# Covering a Greasy Helix: A Nanobody against a DUF1330 Protein

The target is a DUF1330 domain-containing protein from Mycobacteriaceae, a member of a family named for its uncharacterized function. The binder is a nanobody, a single antibody domain that makes contact mainly through three loops, CDR1 to CDR3. All structures and binding outcomes here are computed from models, and none has been tested by experiment.

Target sequence: MTELPDISGALNDFPADAPVQMVNLLKFKEPDGLDSYLQYGAGVAPLLERAGAKVRYGGSMPAVLLGEEAKPWWDVILIVEYPTPAAFLEMVTSEEYAAVHVHRAAALERGELIATSNWPLTA

Starting nanobody: QVQLQESGGGLVQPGGSLRLSCAASGTIDDSHTLGWYRQAPGKERELVASIMFGLLPIYAESVEGRFTISRDNVKNTLYLQMNSLKPEDTAMYYCRDYRSDSWGQGTQVTVSS

Here is the predicted structure of the unmutated complex.
């Protein structure tokens, strides 16, 4: 309900000239949700490239090693870095994105998109 | 329209290896989502492996750790390296391009002693 309309407000507190890392936590519908998500992936890939985005990590088969839950609710984590919050907003508000977003919506039983900023850790 | 042609199937003993190739008639690049599917007789076609965003391999749980998907954009070819093959891997294997919704003709893999 509030996913797209609330996005610009939530990003106002992020540094405008710094990268933002979007954490996607995804649970796919059975039986065909992953196929729909792969369709979305095919459609969004050129938009990601145009936005200057980079896929930093994709993970599956999560297991809880420390915590109270036996298993996370999600199947897959996907972390995508955008060069600025504006680059992300321009992509997700475009007509081209709307055309492929239907495949993402069809894919997911549940999804979360969480914006983060770089935590400057020293090696 | 992208046309896809699979090759590399055959008869192999359990524990053996095969490398499947899928040649594309057009340019494939990082923007294509390509995948391998398989279909055993009397069963529905199922996803085996795919490369999303040109770099994220995705595998069915049944083949994880045994199969490796890769691609060569210069040769316009998608590969599936299949190791530690089991009789349950016996199927017709198909290549798919999600962008054009194109399928290849398939290549048979038979795992039998």
């Amino acid at each position: 309900m509030t996913e797209l309309p609330d996005i610009s407000g939530a990003l106002n507190d992020f540094p405008a000239d710094a990268p933002v890392q979007m954490v996607n936590l995804l649970k796919f519908k059975e039986p065909d949700g992953l196929d729909s998500y792969l369709q979305y992936g095919a459609g969004v890939a050129p938009l990601l490239e145009r936005a200057g985005a980079k896929v930093r990590y994709g993970g599956s088969m999560p297991a809880v090693l420390l915590g109270e839950e036996a298993k996370p609710w999600w199947d897959v984590i996907l972390i995508v870095e955008y060069p600025t919050p504006a680059a992300f907003l321009e992509m997700v508000t475009s007509e081209e994105y709307a055309a492929v977003h239907v495949h993402r919506a069809a894919a997911l039983e549940r999804g979360e998109l969480i914006a983060t900023s770089n935590w400057p850790l020293t090696a | 329209q992208v046309q896809l042609q699979e090759s590399g199937g055959g008869l192999v003993q359990p524990g053996g290896s095969l490398r499947l190739s899928c040649a594309a008639s057009g340019t494939i690049d990082d923007s294509h989502t390509l995948g391998w599917y398989r279909q055993a007789p009397g069963k529905e076609r199922e996803l085996v492996a795919s490369i999303m965003f040109g770099l994220l391999p995705i595998y069915a749980e049944s083949v994880e750790g045994r199969f490796t998907i890769s691609r060569d954009n210069v040769k316009n070819t998608l590969y599936l390296q299949m190791n530690s093959l089991k009789p349950e891997d016996t199927a017709m294997y198909y290549c798919r391009d999600y962008r054009s919704d194109s399928w290849g003709q398939g290549t048979q893999v038979t795992v039998s002693s």

Residues are numbered sequentially along each chain, not by an antibody scheme. The target presents a largely hydrophobic helical surface, with Leu34, Leu38, Ala42, Ala45 and Leu48 beside the strand residues Phe28, Val55, Val76 and Leu78. Polar and charged groups interrupt it, notably Asp35, Gln39 and Glu30. The chemical problem is to cover the greasy surface without stranding the polar groups or crowding the helix.

In the starting design, CDR2 does most of this work. The binder's Phe53 reaches the target's Gly41, Val44, Ala45, Leu48 and Val55, while its framework Tyr37 hydrogen-bonds to the target's Asp35. Each trial modifies the best design so far, the current lead, and its mutations are kept only if the variant is predicted to bind better.

## Trial 1: Ser31Ala and Tyr98Asn

Ser31Ala with Tyr98Asn, when placed in the starting design, is predicted to shift binding unfavorably, so the lead is unchanged. Ser31, in CDR1, makes only marginal contact with the target's Ala42, Ala45 and Pro46. Tyr98, in CDR3, covers its Leu38. The variant has no reliable modelled pose, but a small polar Asn98 is probably a poorer partner for leucine than an aromatic ring. The trial cannot separate the two mutations.

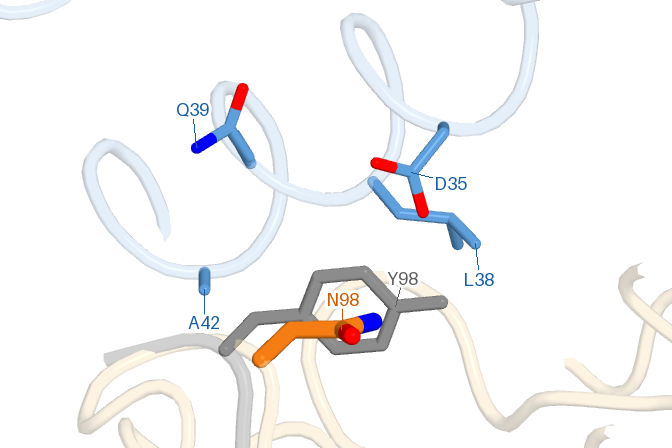
Tyr98Asn near the target's Asp35, Leu38, Gln39 and Ala42, with the old side chain gray, the new one orange and target residues blue. These views use one predicted model apiece and draw its polar contacts as dashes; the text goes by what most predictions agree on, which may be fewer bonds.

## Trial 2: Asp30Gln and Ile58Tyr

After Asp30Gln and Ile58Tyr, the binder is expected to show a loss in affinity relative to the current lead, and neither mutation is kept. Asp30, in CDR1, has no steady contact with the target, whereas Ile58, in CDR2, rests against its Leu34. The new pose is uncertain, so the contacts do not explain the result. One possibility is that Tyr58 brings a hydroxyl group into greasy surroundings.

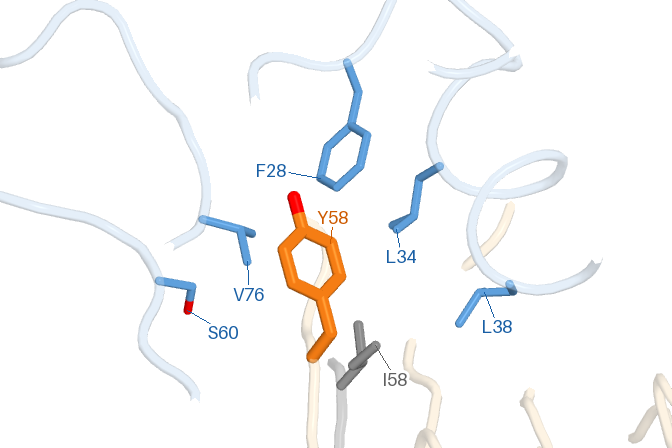
Ile58Tyr near the target's Phe28, Leu34, Leu38, Ser60 and Val76.

## Trial 3: Ser50Gly and Leu55Phe

Flagging Ser50Gly with Leu55Phe: probably much tighter than the current lead, by prediction, and both are carried forward. Both sites are in CDR2. Ser50 contacts the target's Leu38, and Gly50 all but gives that contact up. Leu55 has no steady partner, while Phe55 covers the target's Val55. Added hydrophobic contact from the ring may contribute, though the pair is not separated. The binder's Glu61 also now sits near the target's Glu30, a pairing of like charges that would not be expected to help.

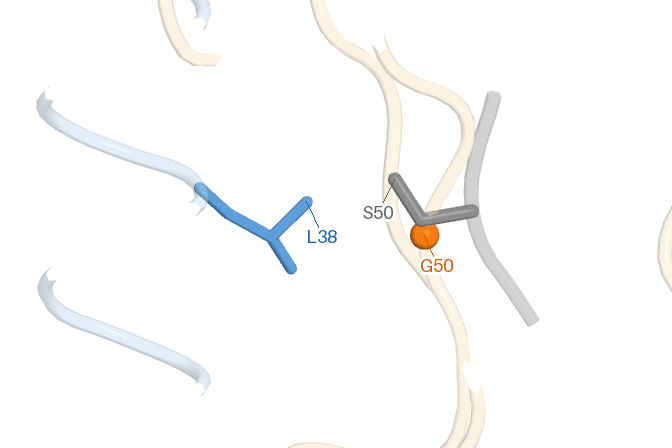
Ser50Gly near the target's Leu38.

## Trial 4: Ile58Phe and Tyr98Phe

Ile58Phe with Tyr98Phe, placed in the current lead, is predicted to shift binding favorably, and both become part of the lead. Ile58 touches only the target's Leu34; Phe58 reaches Phe28, Leu34, Tyr37, Leu38 and Leu78. Phe98 keeps Leu38 and Gln39 but loses Tyr98's hydrogen bond to Asp35 and its contact with Ala42. The binder's Thr33 also loses a hydrogen bond to the backbone of Ala42. The broader hydrophobic contact at position 58 plausibly outweighs these polar losses.

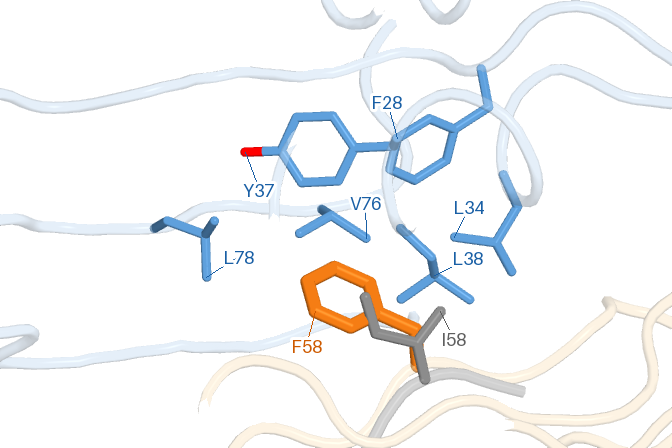
Ile58Phe near the target's Phe28, Leu34, Tyr37, Leu38, Val76 and Leu78.

## Trial 5: Gly50Ile and Tyr59Gln

After Gly50Ile and Tyr59Gln, the binder is expected to show a large loss in affinity relative to the current lead, which stands. Gly50 lies at the edge of contact with the target's Leu38, and the neighboring CDR2 residue Tyr59 has a similarly slight contact with Leu34. No dependable pose emerges for the variant. A branched side chain at position 50 may be too bulky beside the helix, but Tyr59Gln could share the blame.

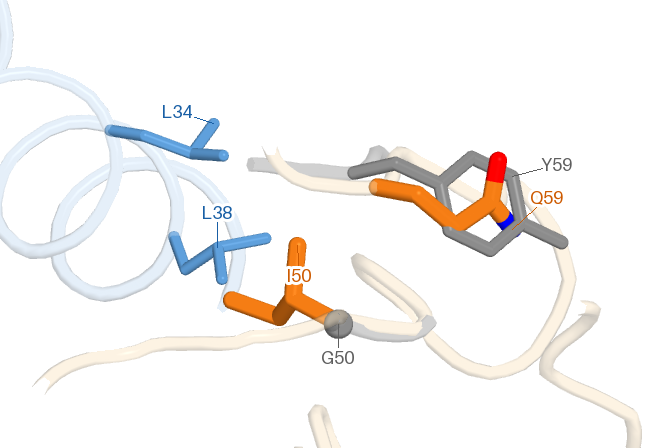
Gly50Ile and Tyr59Gln laid onto the earlier design's pose, near the target's Leu34 and Leu38.

## Trial 6: Gly50Trp and Tyr59Lys

Flagging Gly50Trp with Tyr59Lys: probably far looser than the current lead, according to the model, so neither is adopted. The same two slight contacts are at stake, Gly50 with the target's Leu38 and Tyr59 with its Leu34. Again the modelled pose is not trustworthy enough to show what replaces them. The size of tryptophan is a reasonable suspect, while Lys59 places a positive charge near a leucine; the trial does not distinguish them.

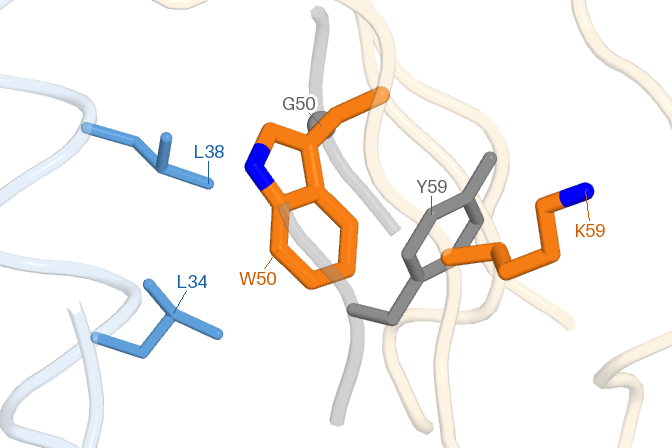
Gly50Trp and Tyr59Lys near the target's Leu34 and Leu38.

## Trial 7: Phe58Met and Phe98Asp

Phe58Met with Phe98Asp, when placed in the current lead, is predicted to shift binding strongly in the unfavorable direction, and the lead remains as it was. Met58 keeps the target's Phe28, Leu34 and Leu38 and adds Val76, but gives up Tyr37 and Leu78. Phe98 had covered Leu38 and Gln39; Asp98 instead sits near the target's Asp35. Repulsion between the two negative charges probably contributes. The binder's Arg96 also loses its hydrogen bond to Gln39.

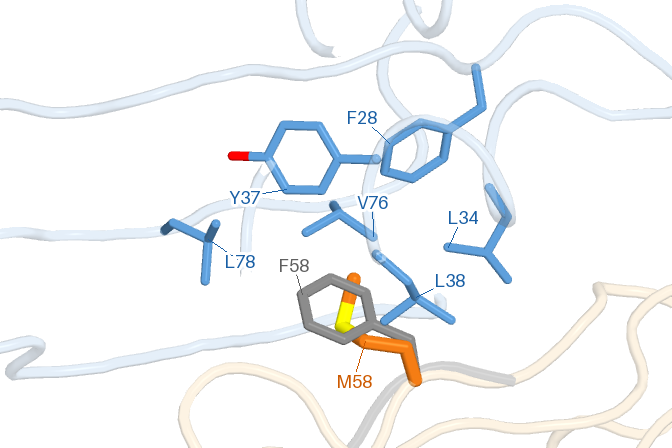
Phe58Met near the target's Phe28, Leu34, Tyr37, Leu38, Val76 and Leu78.

## Trial 8: Phe55Tyr and Phe98Leu

After Phe55Tyr and Phe98Leu, the binder is expected to show a loss in affinity relative to the current lead, so both are set aside. Tyr55 gains a hydrogen bond to the backbone of the target's Val55, and Thr33 forms one to the backbone of Ala42. Against that, Leu98 retains Leu38 but not Gln39, Phe58 loses Leu78, and Arg96 loses its hydrogen bond to Gln39. The smaller, nonaromatic side chain at position 98 may cover the helix less well.

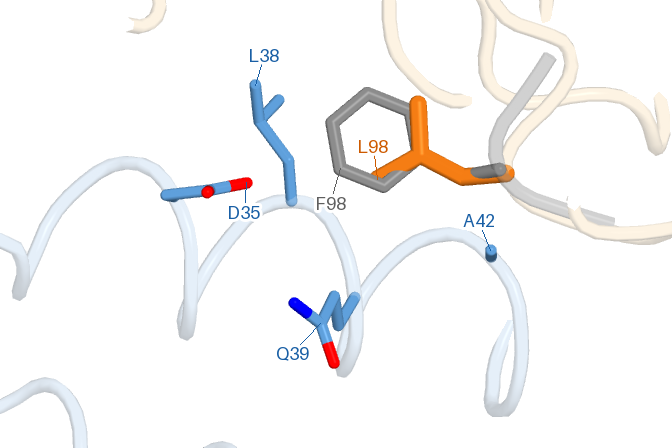
Phe98Leu near the target's Asp35, Leu38, Gln39 and Ala42.

## Trial 9: Phe58Ile and Tyr59Ser

Flagging Phe58Ile with Tyr59Ser: probably looser than the current lead, by prediction, and the lead is retained. Ile58 shrinks a five-residue contact to the target's Leu34 alone. Ser59 keeps the slight contact that Tyr59 had with Leu34, and the binder's Met52 loses Gly41. Reduced hydrophobic coverage at position 58 is the likeliest reason, although Tyr59Ser is not tested separately.

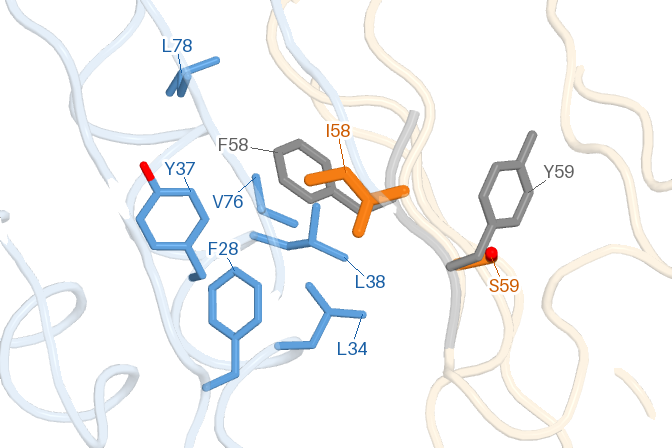
Phe58Ile and Tyr59Ser near the target's Phe28, Leu34, Tyr37, Leu38, Val76 and Leu78.

## Trial 10: Tyr59Ile and Arg96Ser

Tyr59Ile with Arg96Ser, placed in the current lead, is predicted to shift binding very unfavorably, and neither is carried forward. Arg96, in CDR3, forms a salt bridge with the target's Asp35 and a hydrogen bond to its Gln39. Serine has no charge with which to replace that salt bridge, a probable cause of the loss. The variant's pose is unreliable, however, and Tyr59Ile may also matter.

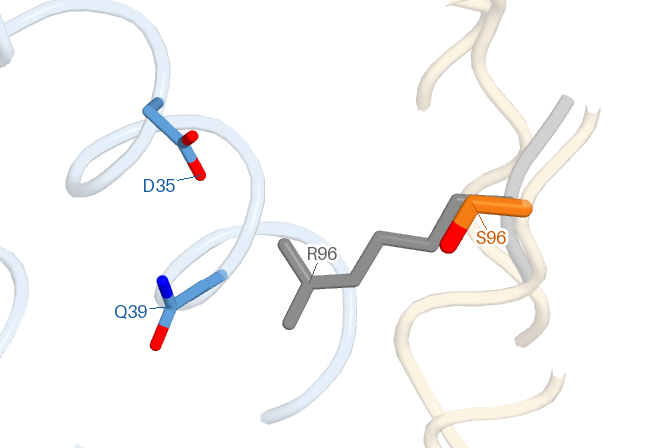
Arg96Ser near the target's Asp35 and Gln39.

## Trial 11: Leu56Gln and Tyr59Phe

After Leu56Gln and Tyr59Phe, the binder is expected to show a large loss in affinity relative to the current lead, which is kept. Leu56, in CDR2, lies against the target's Leu78. Gln56 still does and also touches Gly58, while Phe59 preserves the slight contact with Leu34. Arg96 loses its hydrogen bond to Gln39. A polar amide suits a leucine poorly, but these modest contact changes do not fully explain so large a drop.

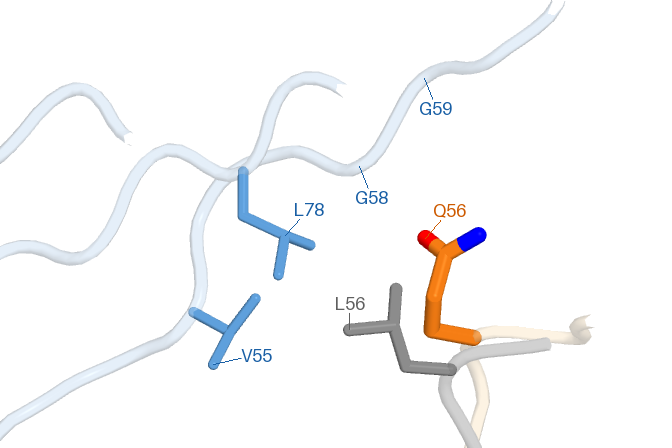
Leu56Gln near the target's Val55, Gly58, Gly59 and Leu78.

## Trial 12: Gly50Ser and Phe58His

Flagging Gly50Ser with Phe58His: probably looser than the current lead, in the model's estimate, so the lead does not change. Ser50 restores firm contact with the target's Leu38, but His58 keeps only Leu34 of Phe58's five partners. The binder's Glu64 loses a hydrogen bond to Ser60, while Glu61 moves out of its like-charge pairing with Glu30. A more polar ring at position 58 probably suits this greasy site less well; the effect of Ser50 remains unresolved.

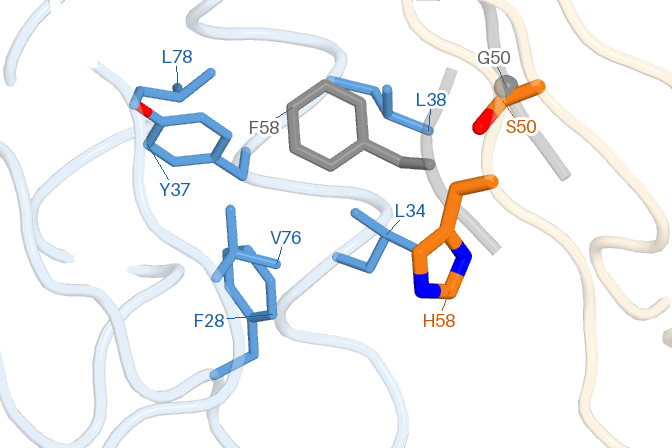
Phe58His and Gly50Ser near the target's Phe28, Leu34, Tyr37, Leu38, Val76 and Leu78.

## Trial 13: Gly50Tyr and Phe98Met

Gly50Tyr with Phe98Met, when placed in the current lead, is predicted to shift binding strongly and unfavorably, and both are dropped. Gly50 has its faint contact with the target's Leu38, and Phe98 covers Leu38 and Gln39. What succeeds them cannot be said, because the pose is not reliable. Bulk at position 50 may be responsible, but losing the ring at position 98 could contribute as well.

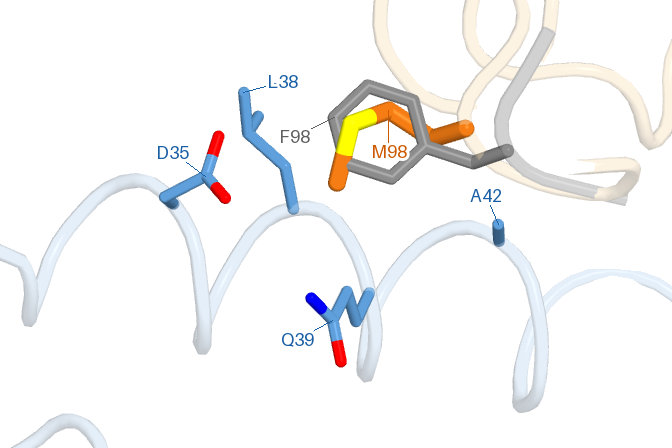
Phe98Met near the target's Asp35, Leu38, Gln39 and Ala42.

## Trial 14: Phe53Trp and Arg99Asn

After Phe53Trp and Arg99Asn, the binder is expected to show a gain in affinity over the current lead, and both are carried forward. Trp53, in CDR2, hydrogen-bonds to the backbone of the target's Gly41. It keeps Gly41, Leu48 and Val55, adds Leu78, and leaves Val44 and Ala45. In CDR3, Asn99 contacts Ala42 more fully than Arg99 did. Tryptophan's combination of a large hydrophobic surface and a polar group may help, but either mutation could be responsible.

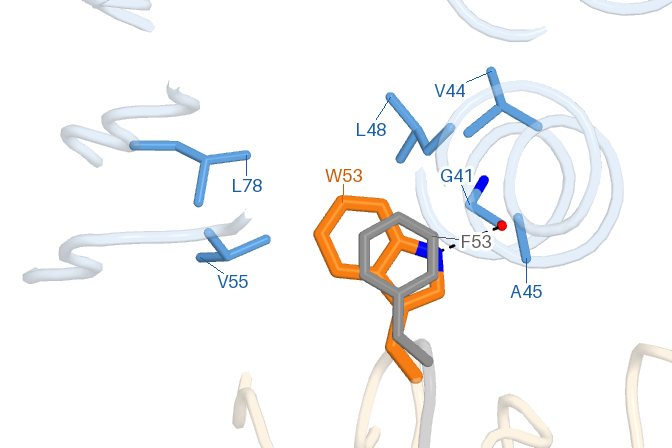
Phe53Trp near the target's Gly41, Val44, Ala45, Leu48, Val55 and Leu78.

## Trial 15: Trp53Leu and Phe55Tyr

Flagging Trp53Leu with Phe55Tyr: probably tighter than the current lead, by prediction, and both enter the lead. Leu53 contacts only the target's Ala45 and Leu48, giving up Trp53's hydrogen bond and wider reach. Tyr55 still covers Val55. Elsewhere, Thr33 regains its hydrogen bond to the backbone of Ala42, Leu56 adds Val55, and Phe58 exchanges Val76 for Leu78. These gains may compensate, but the contacts alone do not settle why the pair improves.

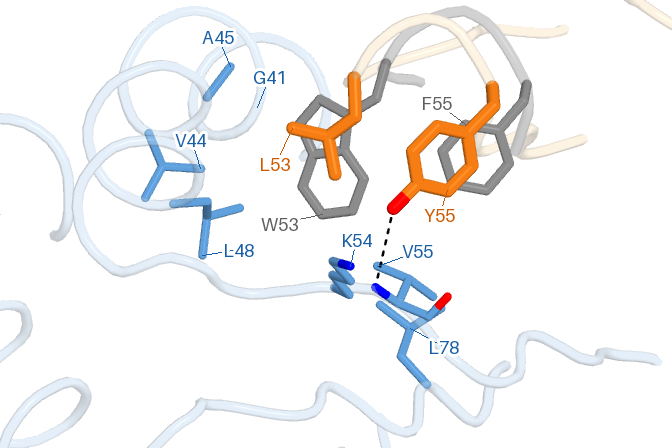
Trp53Leu and Phe55Tyr near the target's Gly41, Val44, Ala45, Leu48, Lys54, Val55 and Leu78.

## Trial 16: Gly50Tyr and Leu56Phe

Gly50Tyr with Leu56Phe, placed in the current lead, is predicted to shift binding very unfavorably, leaving the lead in place. Gly50 barely meets the target's Leu38, while Leu56 covers Val55 and Leu78. Without a reliable pose, the new contacts are unknown. Phe56 is hydrophobic too, so polarity cannot be the objection there; excess size at one or both positions is a plausible one.

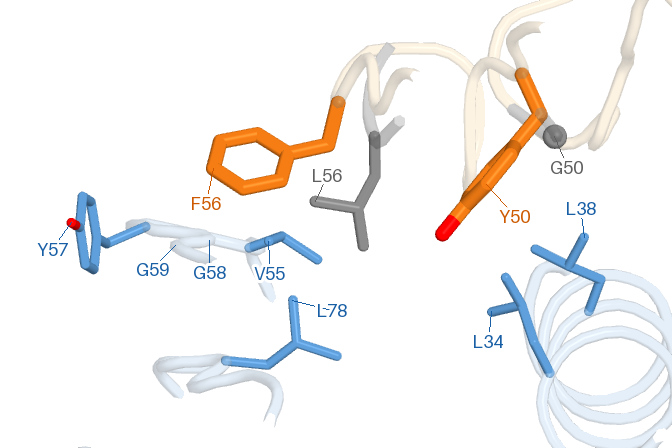
Leu56Phe and Gly50Tyr near the target's Leu34, Leu38, Val55, Tyr57, Gly58, Gly59 and Leu78.

## Trial 17: Leu56Ile and Phe58Leu

After Leu56Ile and Phe58Leu, the binder is expected to show a loss in affinity relative to the current lead, and neither is kept. Ile56 holds the same partners as Leu56, the target's Val55 and Leu78. Leu58 keeps Leu34 and Tyr37 and gains Val76, but loses Phe28, Leu38 and Leu78. The binder's Tyr55 also loses Val55. The smaller side chain at position 58 is a likely contributor.

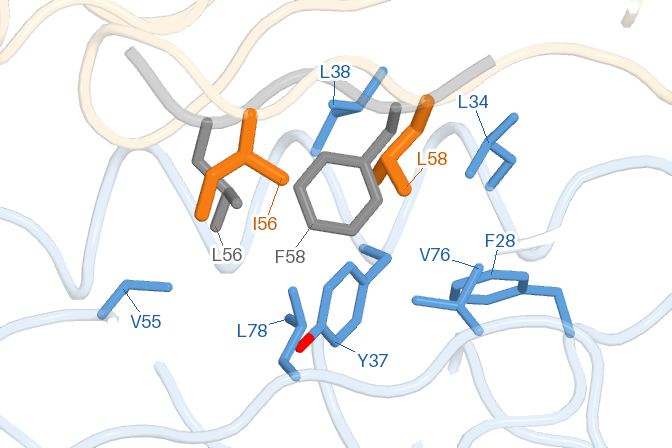
Phe58Leu and Leu56Ile near the target's Phe28, Leu34, Tyr37, Leu38, Val55, Val76 and Leu78.

## The Final Design

The best design overall is the lead established by Trp53Leu and Phe55Tyr. It is predicted to bind far better than the starting nanobody, and its modelled interface is confident.

Final nanobody: QVQLQESGGGLVQPGGSLRLSCAASGTIDDSHTLGWYRQAPGKERELVAGIMLGYLPFYAESVEGRFTISRDNVKNTLYLQMNSLKPEDTAMYYCRDFNSDSWGQGTQVTVSS

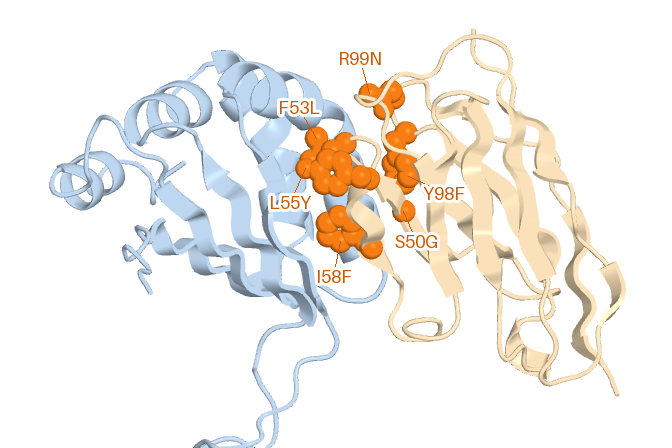
The whole final complex, with the target pale blue, the binder pale orange and the side chains that differ from the start shown as orange spheres.

## What This Target Wants from a Binder

The predictions favor a large, nonpolar aromatic side chain at binder position 58. Phe58 spans the target's Phe28, Leu34, Tyr37, Leu38 and Leu78, and every replacement tried there belongs to a losing pair. Phenylalanine is also favored at position 98, against Leu38 and Gln39. An acidic residue there is best avoided, since it faces Asp35.

Position 50 favors glycine. Ile, Trp and Tyr all appear in heavily losing pairs, which suggests limited room, although their poses are uncertain. Leucine is the safest choice at position 56, and Tyr59 is best left alone, but partner mutations cloud both lessons.

Positions 53 and 55 are more permissive. Leu53 and Tyr55 serve the final design, yet Trp53 and Phe55 also arrived in winning pairs, and Phe55Tyr appears in both a losing and a winning one. Asn99 is favored through its contact with Ala42, again without isolated proof.

Among the polar contacts, Arg96 merits keeping for its charge match with Asp35. The final model also retains hydrogen bonds from Tyr37 to Asp35, Thr33 to the backbone of Ala42, and Glu64 to Ser60. Glu61 still lies near the target's Glu30, an unfavorable pairing that no mutation has directly addressed.